The target, flagellar protein FlgN from Nitrospirota: MDGQVPIVNASISLEQLPLILARESAHCDLLAQNIVQERDAIKRMALGDFLSINQSRISILESLHQLKDELDLLLDDLAHTYQVPLSNRTLTDILHRVQSPQAEVILAQYERLAEKVRAVKQDIAVNQVLIHSVQSFLVRALESHRQALPEGDLYSESGSRQQQHVPAAVIRRRG

The starting design, a 72-residue minibinder with two helices: MSDDLIEDIIEADLEYTKRILKLILKIIDEIIEILKSDKNPDSPETRELLDELLTIKGIIKKILEKIKKKLR

Structure prediction before any mutation:
């Protein structure tokens, strides 16, 4: 019973692999949602929301890092069981050595995860293009603030000065 | 040895996040300098905006520090 059954350990690792990959996929969905929310916050010039969204993304990335570590442990177990060379220890290399219907299902699952990862990376690239819009809007908002402070009171209708929160409005103005 | 797929997306997201936050921090610093050079730098409205920007700057710096620690 004691430790001379590598096949038993490999069976446990093969059972756990699809669960880890599913959790990685779910966290990639959270990343995709986060990136879309960031895009919206940038367009609205909502800097407070933008910062909160970035803090949330760090938490998602922390979880993905932990899942990656768990995956590596499972892959190490399988690589030792199937005597995979250290130079050829990708998930794909290891599972090709396993040669079971279970391994084929996991490989297909991994391919779907890879497509999802590529889609998230494309969403990041879209947001990188929008960063210049954030810079432009902040500069224009500040120029409006300079002109509005002492002279903005002269534009007041009906004397509603307390309703003109120029510093906050400048930060929250759309570009 | 390891699955590069997840590590690649983590690294890409952290680098993107770091880059955009550093750019926003730079823009905030430029705005702060403009406000300090304003015609009425001691006005309550200017002081309130300056305080808000310094608070946002502090939040960004905390996020950047968190990113640096997680990459260890």
């Amino acid at each position: 019973m004691d430790g001379q059954v590598p096949i038993v350990n490999a069976s446990i690792s093969l059972e756990q692999l699809p669960l880890i990959l599913a959790r990685e996929s779910a966290h990639c969905d959270l990343l995709a949602q986060n990136i879309v929310q960031e895009r919206d916050a940038i367009k609205r010039m909502a800097l407070g929301d933008f910062l909160s969204i970035n803090q949330s993304r760090i938490s998602i990335l922390e979880s993905l890092h932990q899942l990656k570590d768990e995956l590596d442990l499972l892959l190490d177990d399988l690589a030792h069981t199937y005597q995979v060379p250290l130079s050829n220890r990708t998930l794909t290399d290891i599972l090709h050595r396993v040669q079971s219907p279970q391994a084929e299902v996991i490989l297909a699952q991994y391919e779907r995860l890879a497509e999802k990862v590529r889609a998230v990376k494309q969403d990041i690239a879209v947001n990188q293009v929008l960063i210049h819009s954030v810079q432009s809007f902040l500069v224009r908002a500040l120029e409006s603030h300079r002109q509005a402070l002492p002279e903005g009171d002269l534009y007041s209708e009906s004397g509603s000065r307390q309703q003109q929160h120029v510093p906050a409005a400048v930060i929250r103005r759309r570009g | 040895m390891s699955d590069d797929l997840i590590e690649d997306i983590i690294e890409a997201d952290l680098e993107y996040t770091k880059r955009i936050l550093k750019l926003i921090l730079k823009i905030i610093d430029e705005i702060i300098e403009i406000l300090k050079s304003d015609k009425n730098p001691d006005s309550p409205e200017t002081r309130e905006l300056l305080d808000e920007l310094l608070t946002i700057k502090g939040i960004i710096k905390k996020i950047l520090e968190k990113i640096k620690k997680k990459l260890r």

The site is mostly helical. The target offers nonpolar side chains, including F50, I58, L61, L64, V117, I131 and L142, interspersed with charged ones such as E38, R57, E62 and K121. Every structure and effect on binding described here comes from computation, with no experiment behind it.

Each candidate carries replacements in the binder and is compared with the reference, the best design so far, which at first is the starting design.

Is the binder worse after I9S+I20D? Yes, it is predicted to bind worse. In the reference's first helix, I9 rests against target V117, V120 and K121, and I20 against target F50 and I131. The candidate cannot be placed reliably on the target. A small polar group and a charge probably suit these greasy patches poorly, though their effects cannot be separated.

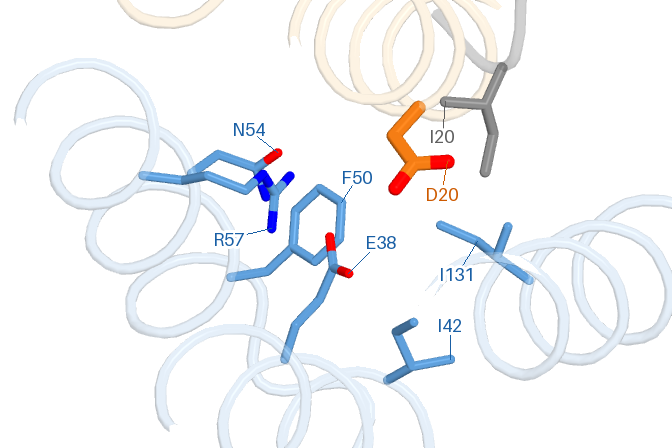
I20D near target F50 and I131, with the old side chain gray, the new one orange and target residues blue. Dashes in these pictures mark polar contacts in a single prediction; the text goes by what most predictions agree on, which may be fewer bonds.

Is R19A+I56L an upgrade over the reference? No, it is modelled as a sideways move. Binder R19 only grazes target Q128, and alanine only grazes target I131. In the second helix, position 56 trades target L47 for L51, while binder I63 gains target I58. Exchanging one nonpolar contact for another seems to change little, and the reference stays.

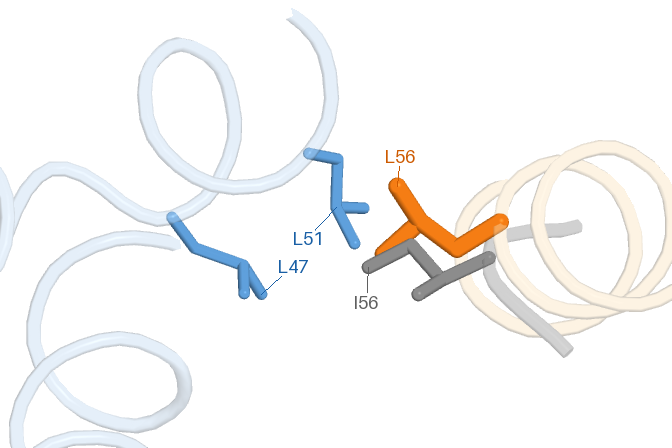
I56L beside target L47 and L51.

Does I6Y+I59Y make the binder stickier? No, it is predicted to be far less sticky. Binder I6 normally nestles among target E24, L64 and K68, and binder I59 meets target L51. No dependable arrangement emerges with the tyrosines. Their bulky, hydroxyl-tipped rings may not fit where isoleucine does, but either could be responsible.

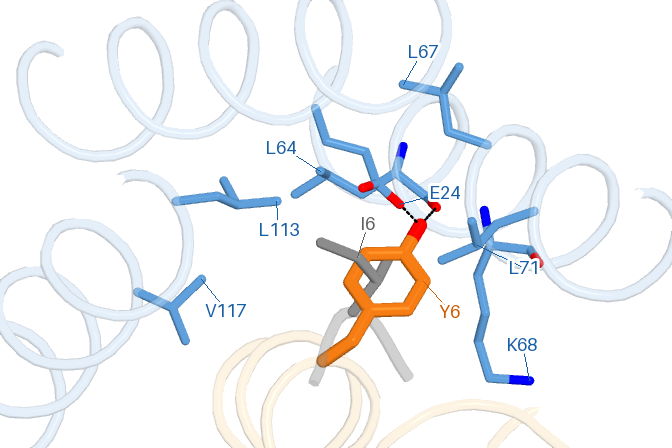
I6Y among target E24, L64 and K68.

Does K66R leave the binder worse than the reference? No, its computed binding is better. Lysine at this second-helix position lies against target I58. Arginine keeps that contact and adds a hydrogen bond to target S59 and a salt bridge with target E62, plausibly because its broad, charged tip can reach both. Elsewhere some contacts come and go, including a lost hydrogen bond between binder D3 and target Y110. K66R is carried forward.

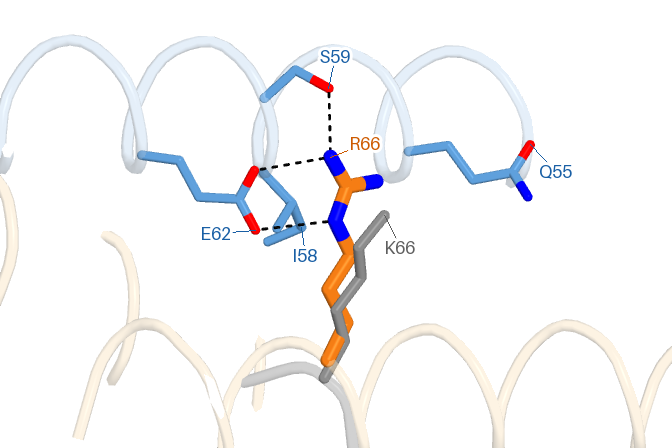
K66R with target I58, S59 and E62.

Is D8E an upgrade for binding? No, the prediction is essentially unchanged. Either acid at this first-helix position forms a salt bridge with target K121, so the extra length apparently adds little. The reference keeps D8.

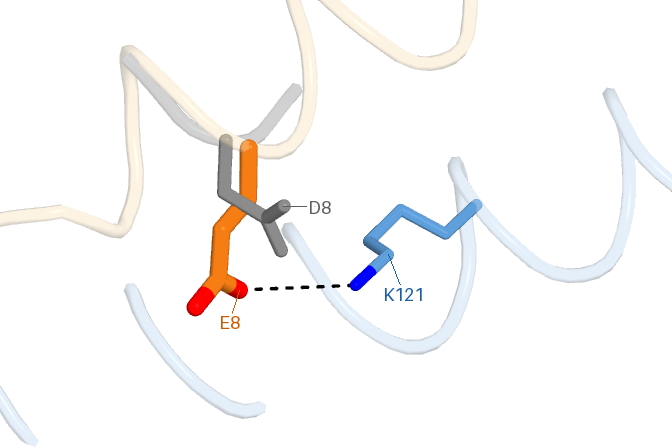
D8E next to target K121.

Is the binder stickier with D8Y+D13K+I20F? No, it is expected to be far less sticky. In the reference, D8 and D13 pair with target K121 and R57 respectively, while I20 sits against target F50, I131 and V134. The candidate has no trustworthy placement. Removing one negative charge, reversing another beside an arginine and enlarging a packed side chain could each contribute.

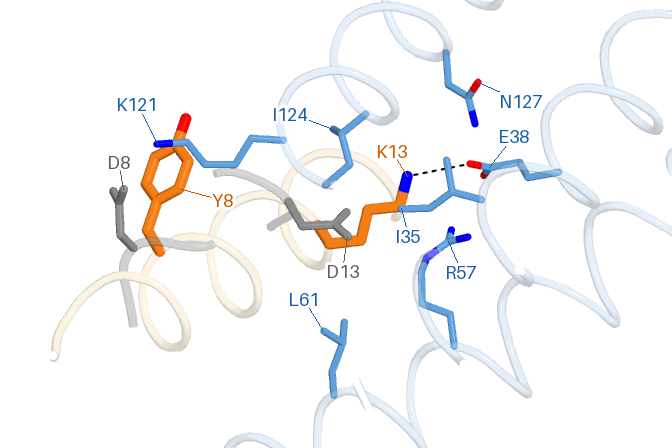
D13K and D8Y near target R57, K121 and I124.

Is the binder worse after Y16W? Yes, predicted binding is far worse. Binder Y16, in the first helix, hydrogen-bonds to target E38 and lies against target I124, N127, Q128 and I131. Tryptophan retains only target N127 and Q128. The binder also shifts, and its T17 loses a hydrogen bond to target R57. This spot appears to suit tyrosine's smaller ring and its hydroxyl.

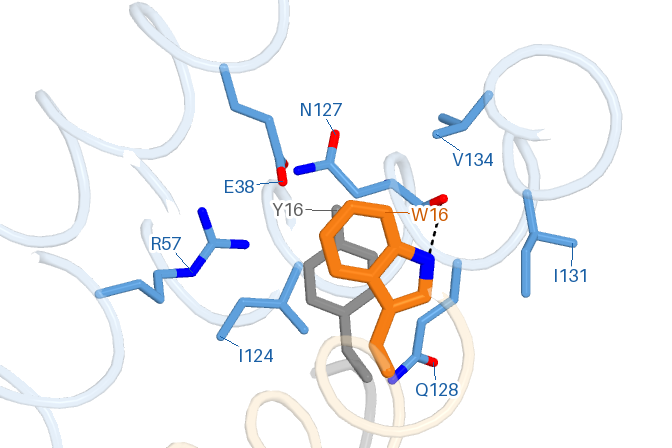
Y16W among target E38, R57, N127 and Q128.

Is I34A+E45Q+E52N an upgrade over the reference? No, it computes as a sideways move. Binder position 34 skims target R146 with either side chain, position 45 has no lasting partner, and position 52 loses only faint contact with target I171 and R172. These peripheral residues seem to contribute little here, and the replacements are not kept.

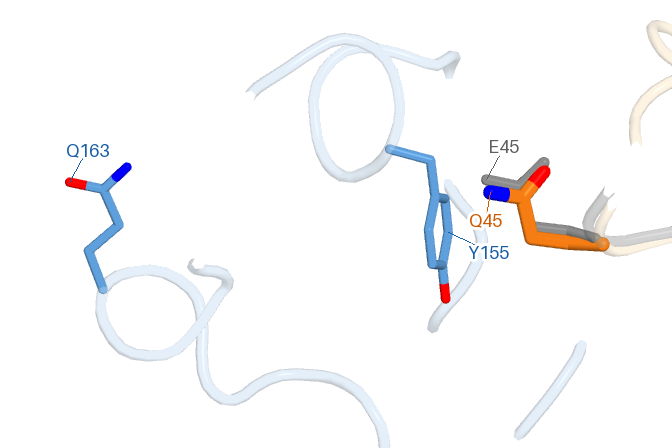
E45Q with target Y155 and Q163.

Does S2Q make the binder stickier? No, it is modelled as about equally sticky. In the binder's opening loop, serine makes hydrogen bonds with target L91 and Y110, whereas glutamine leans on target T90. Binder I34 and L49 gain contacts far away. Either these compensate or the loop's bonds matter little; the reference stands.

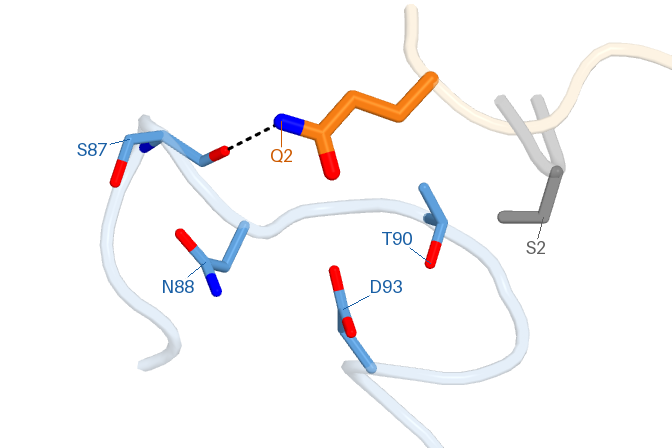
S2Q near target T90 and D93, with the old binder laid onto the new pose.

Does I34V+I63M make a worse binder? No, this candidate is predicted to bind better. Binder V34 has no stable partner, and M63 touches target Q55 and I58 just as isoleucine does, so the local contacts do not explain the gain. The binder shifts, bringing its I27 and I28 against target L142 and its T17 against target I58, while giving up some other packing. That reseating may help. Both replacements enter the reference, with neither credited alone.

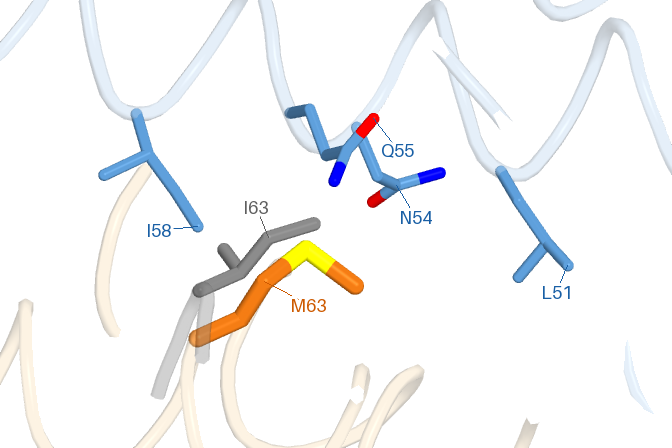
I63M beside target N54, Q55 and I58.

Is I20V an upgrade? No, expected binding is about the same. The shorter valine keeps target F50 but no longer reaches target I131 and V134. Binder position 20 apparently tolerates a somewhat smaller nonpolar side chain. The reference retains isoleucine.

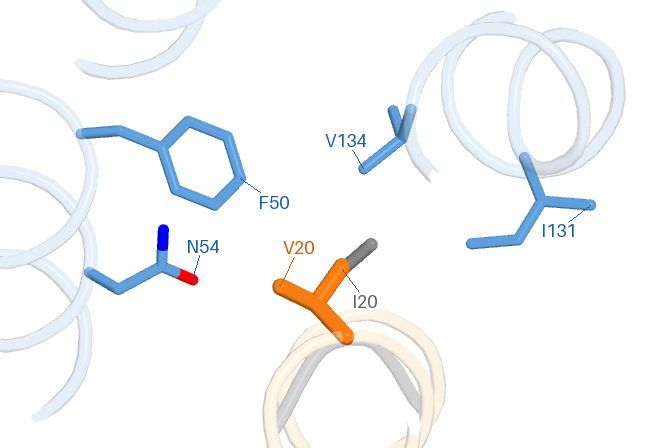
I20V with target F50, I131 and V134.

Does E15Q+I31L+E48F make the binder stickier? No, its predicted stickiness is about equal. Binder position 15 still only brushes target Q128, and position 48 remains without a regular partner. Binder L31 settles against target L142 more fully than isoleucine does, but the set brings no clear benefit and is dropped.

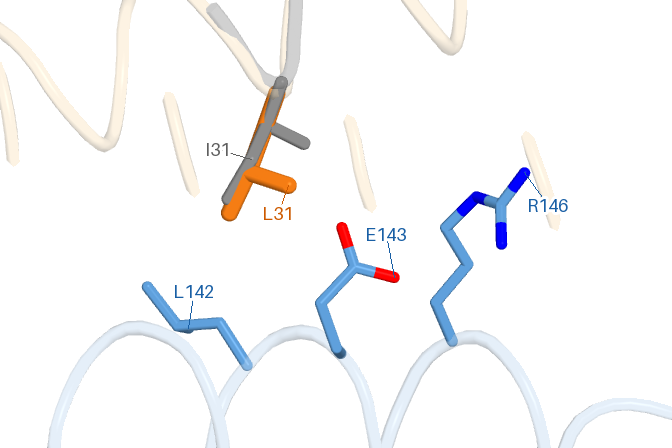
I31L near target L142, E143 and R146.

Is the binder worse after T17Q? Yes, modelled binding is worse. This first-helix threonine hydrogen-bonds to target R57 and touches target I58. The longer glutamine bonds to target N54 instead and merely rests against the arginine, which also loses contact with binder Y16. The new hydrogen bond seems a poor substitute for the old one.

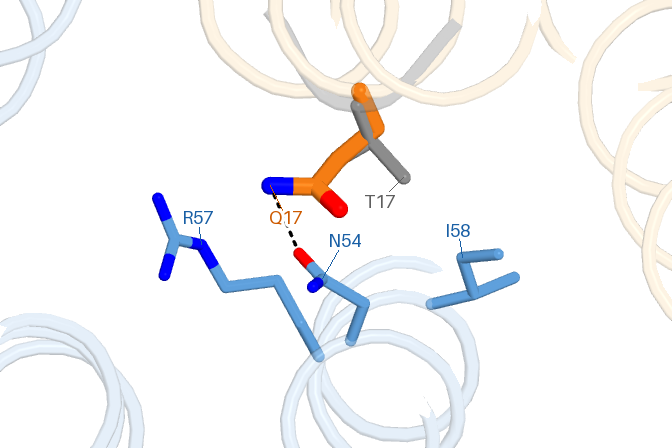
T17Q among target N54, R57 and I58.

Is A12T+L23N an upgrade over the reference? No, it is a predicted downgrade. Binder position 12 loses its backbone hydrogen bond to target Q128. Binder L23 covers target I131 and Q135, whereas polar asparagine hardly reaches the latter. The binder shifts, and its T17 no longer bonds to target R57. Either replacement could be unsettling the first helix.

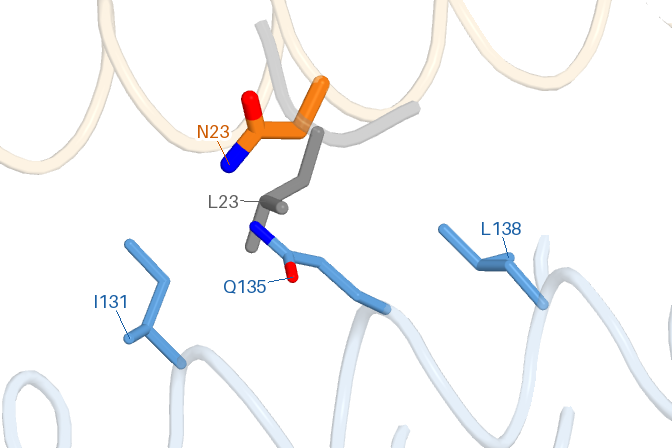
L23N beside target I131, Q135 and L138.

Is the binder stickier with S2L+A12W+L49W? No, it is computed to be less sticky. Binder position 2 has no persistent contact before or after. Binder W12 trades the backbone hydrogen bond for packing against target K121, A125 and Q128, while position 49 keeps target R146 and swaps target L149 for L142. Meanwhile, target R57 loses its contact with binder Y16 and its bond to binder T17. The added bulk may disturb more than it supplies.

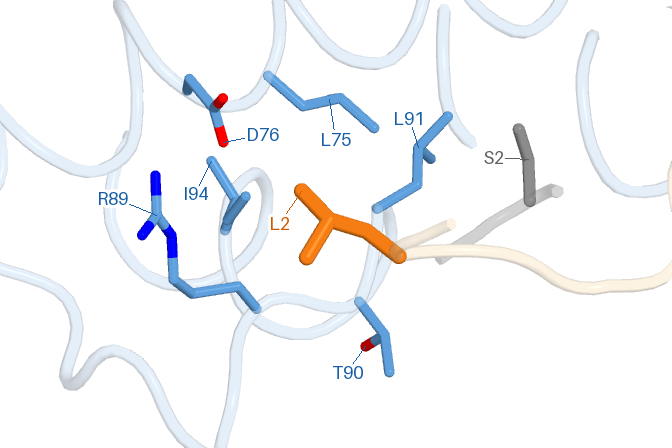
S2L near target R89, T90 and L91, with the old binder laid onto the new pose.

Does L14A+L49M+K70I leave the binder worse? No, it is predicted to bind better. Binder A14 largely lets go of target L61, and M49 keeps target R146 but loses target L149. Where binder K70 only skims target E62 and H65, isoleucine fits against target L61 and E62. It may take over the nonpolar surface that binder L14 vacates, although no candidate isolates this. All three replacements are kept.

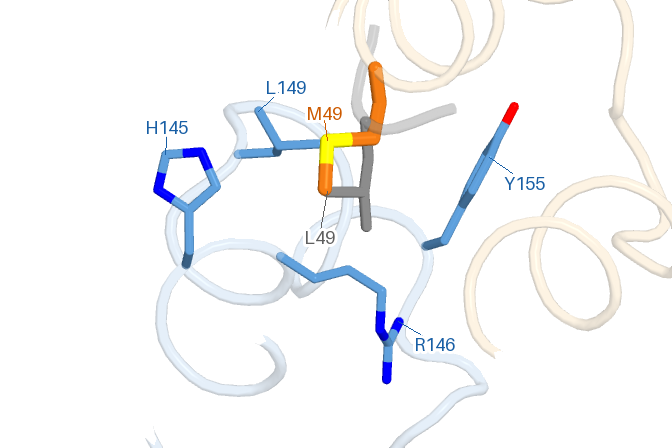
L49M with target H145, R146 and L149.

The best design overall carries L14A+I34V+L49M+I63M+K66R+K70I and is predicted to bind far better than the start: MSDDLIEDIIEADAEYTKRILKLILKIIDEIIEVLKSDKNPDSPETREMLDELLTIKGIIKKMLERIKKILR

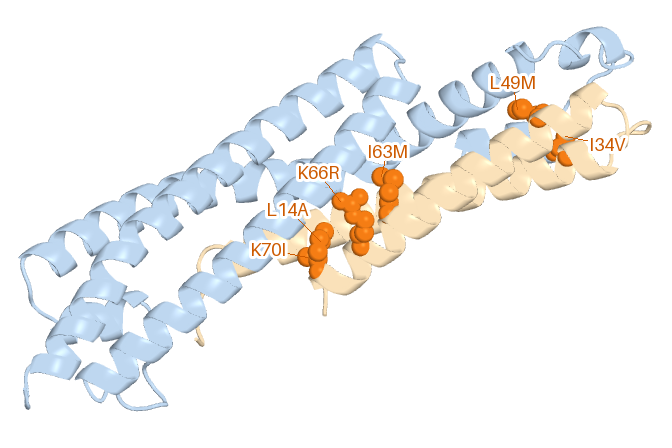
The whole final complex, with the target pale blue, the binder pale orange and side chains that differ from the start as orange spheres.

For this target, the predictions favor a binder whose first helix lays aliphatic side chains at positions 6, 9, 20 and 23 along the nonpolar surface, with valine also acceptable at 20. Between them, the favored designs have specific polar residues: either acid at 8 for target K121, aspartate at 13 near target R57, tyrosine at 16 for target E38, and threonine at 17 for target R57. In the second helix, the clearest preference is arginine at 66, reaching target S59 and E62. Binder M63 and I70 add nonpolar packing around target I58 and L61, though each is favored only as part of a group.

The predictions disfavor tryptophan at 16 and glutamine at 17. They also disfavor combinations that bring aromatic bulk or polar groups into the first helix's nonpolar contacts, reverse the charge at 13, or cost binder T17 its hydrogen bond to target R57.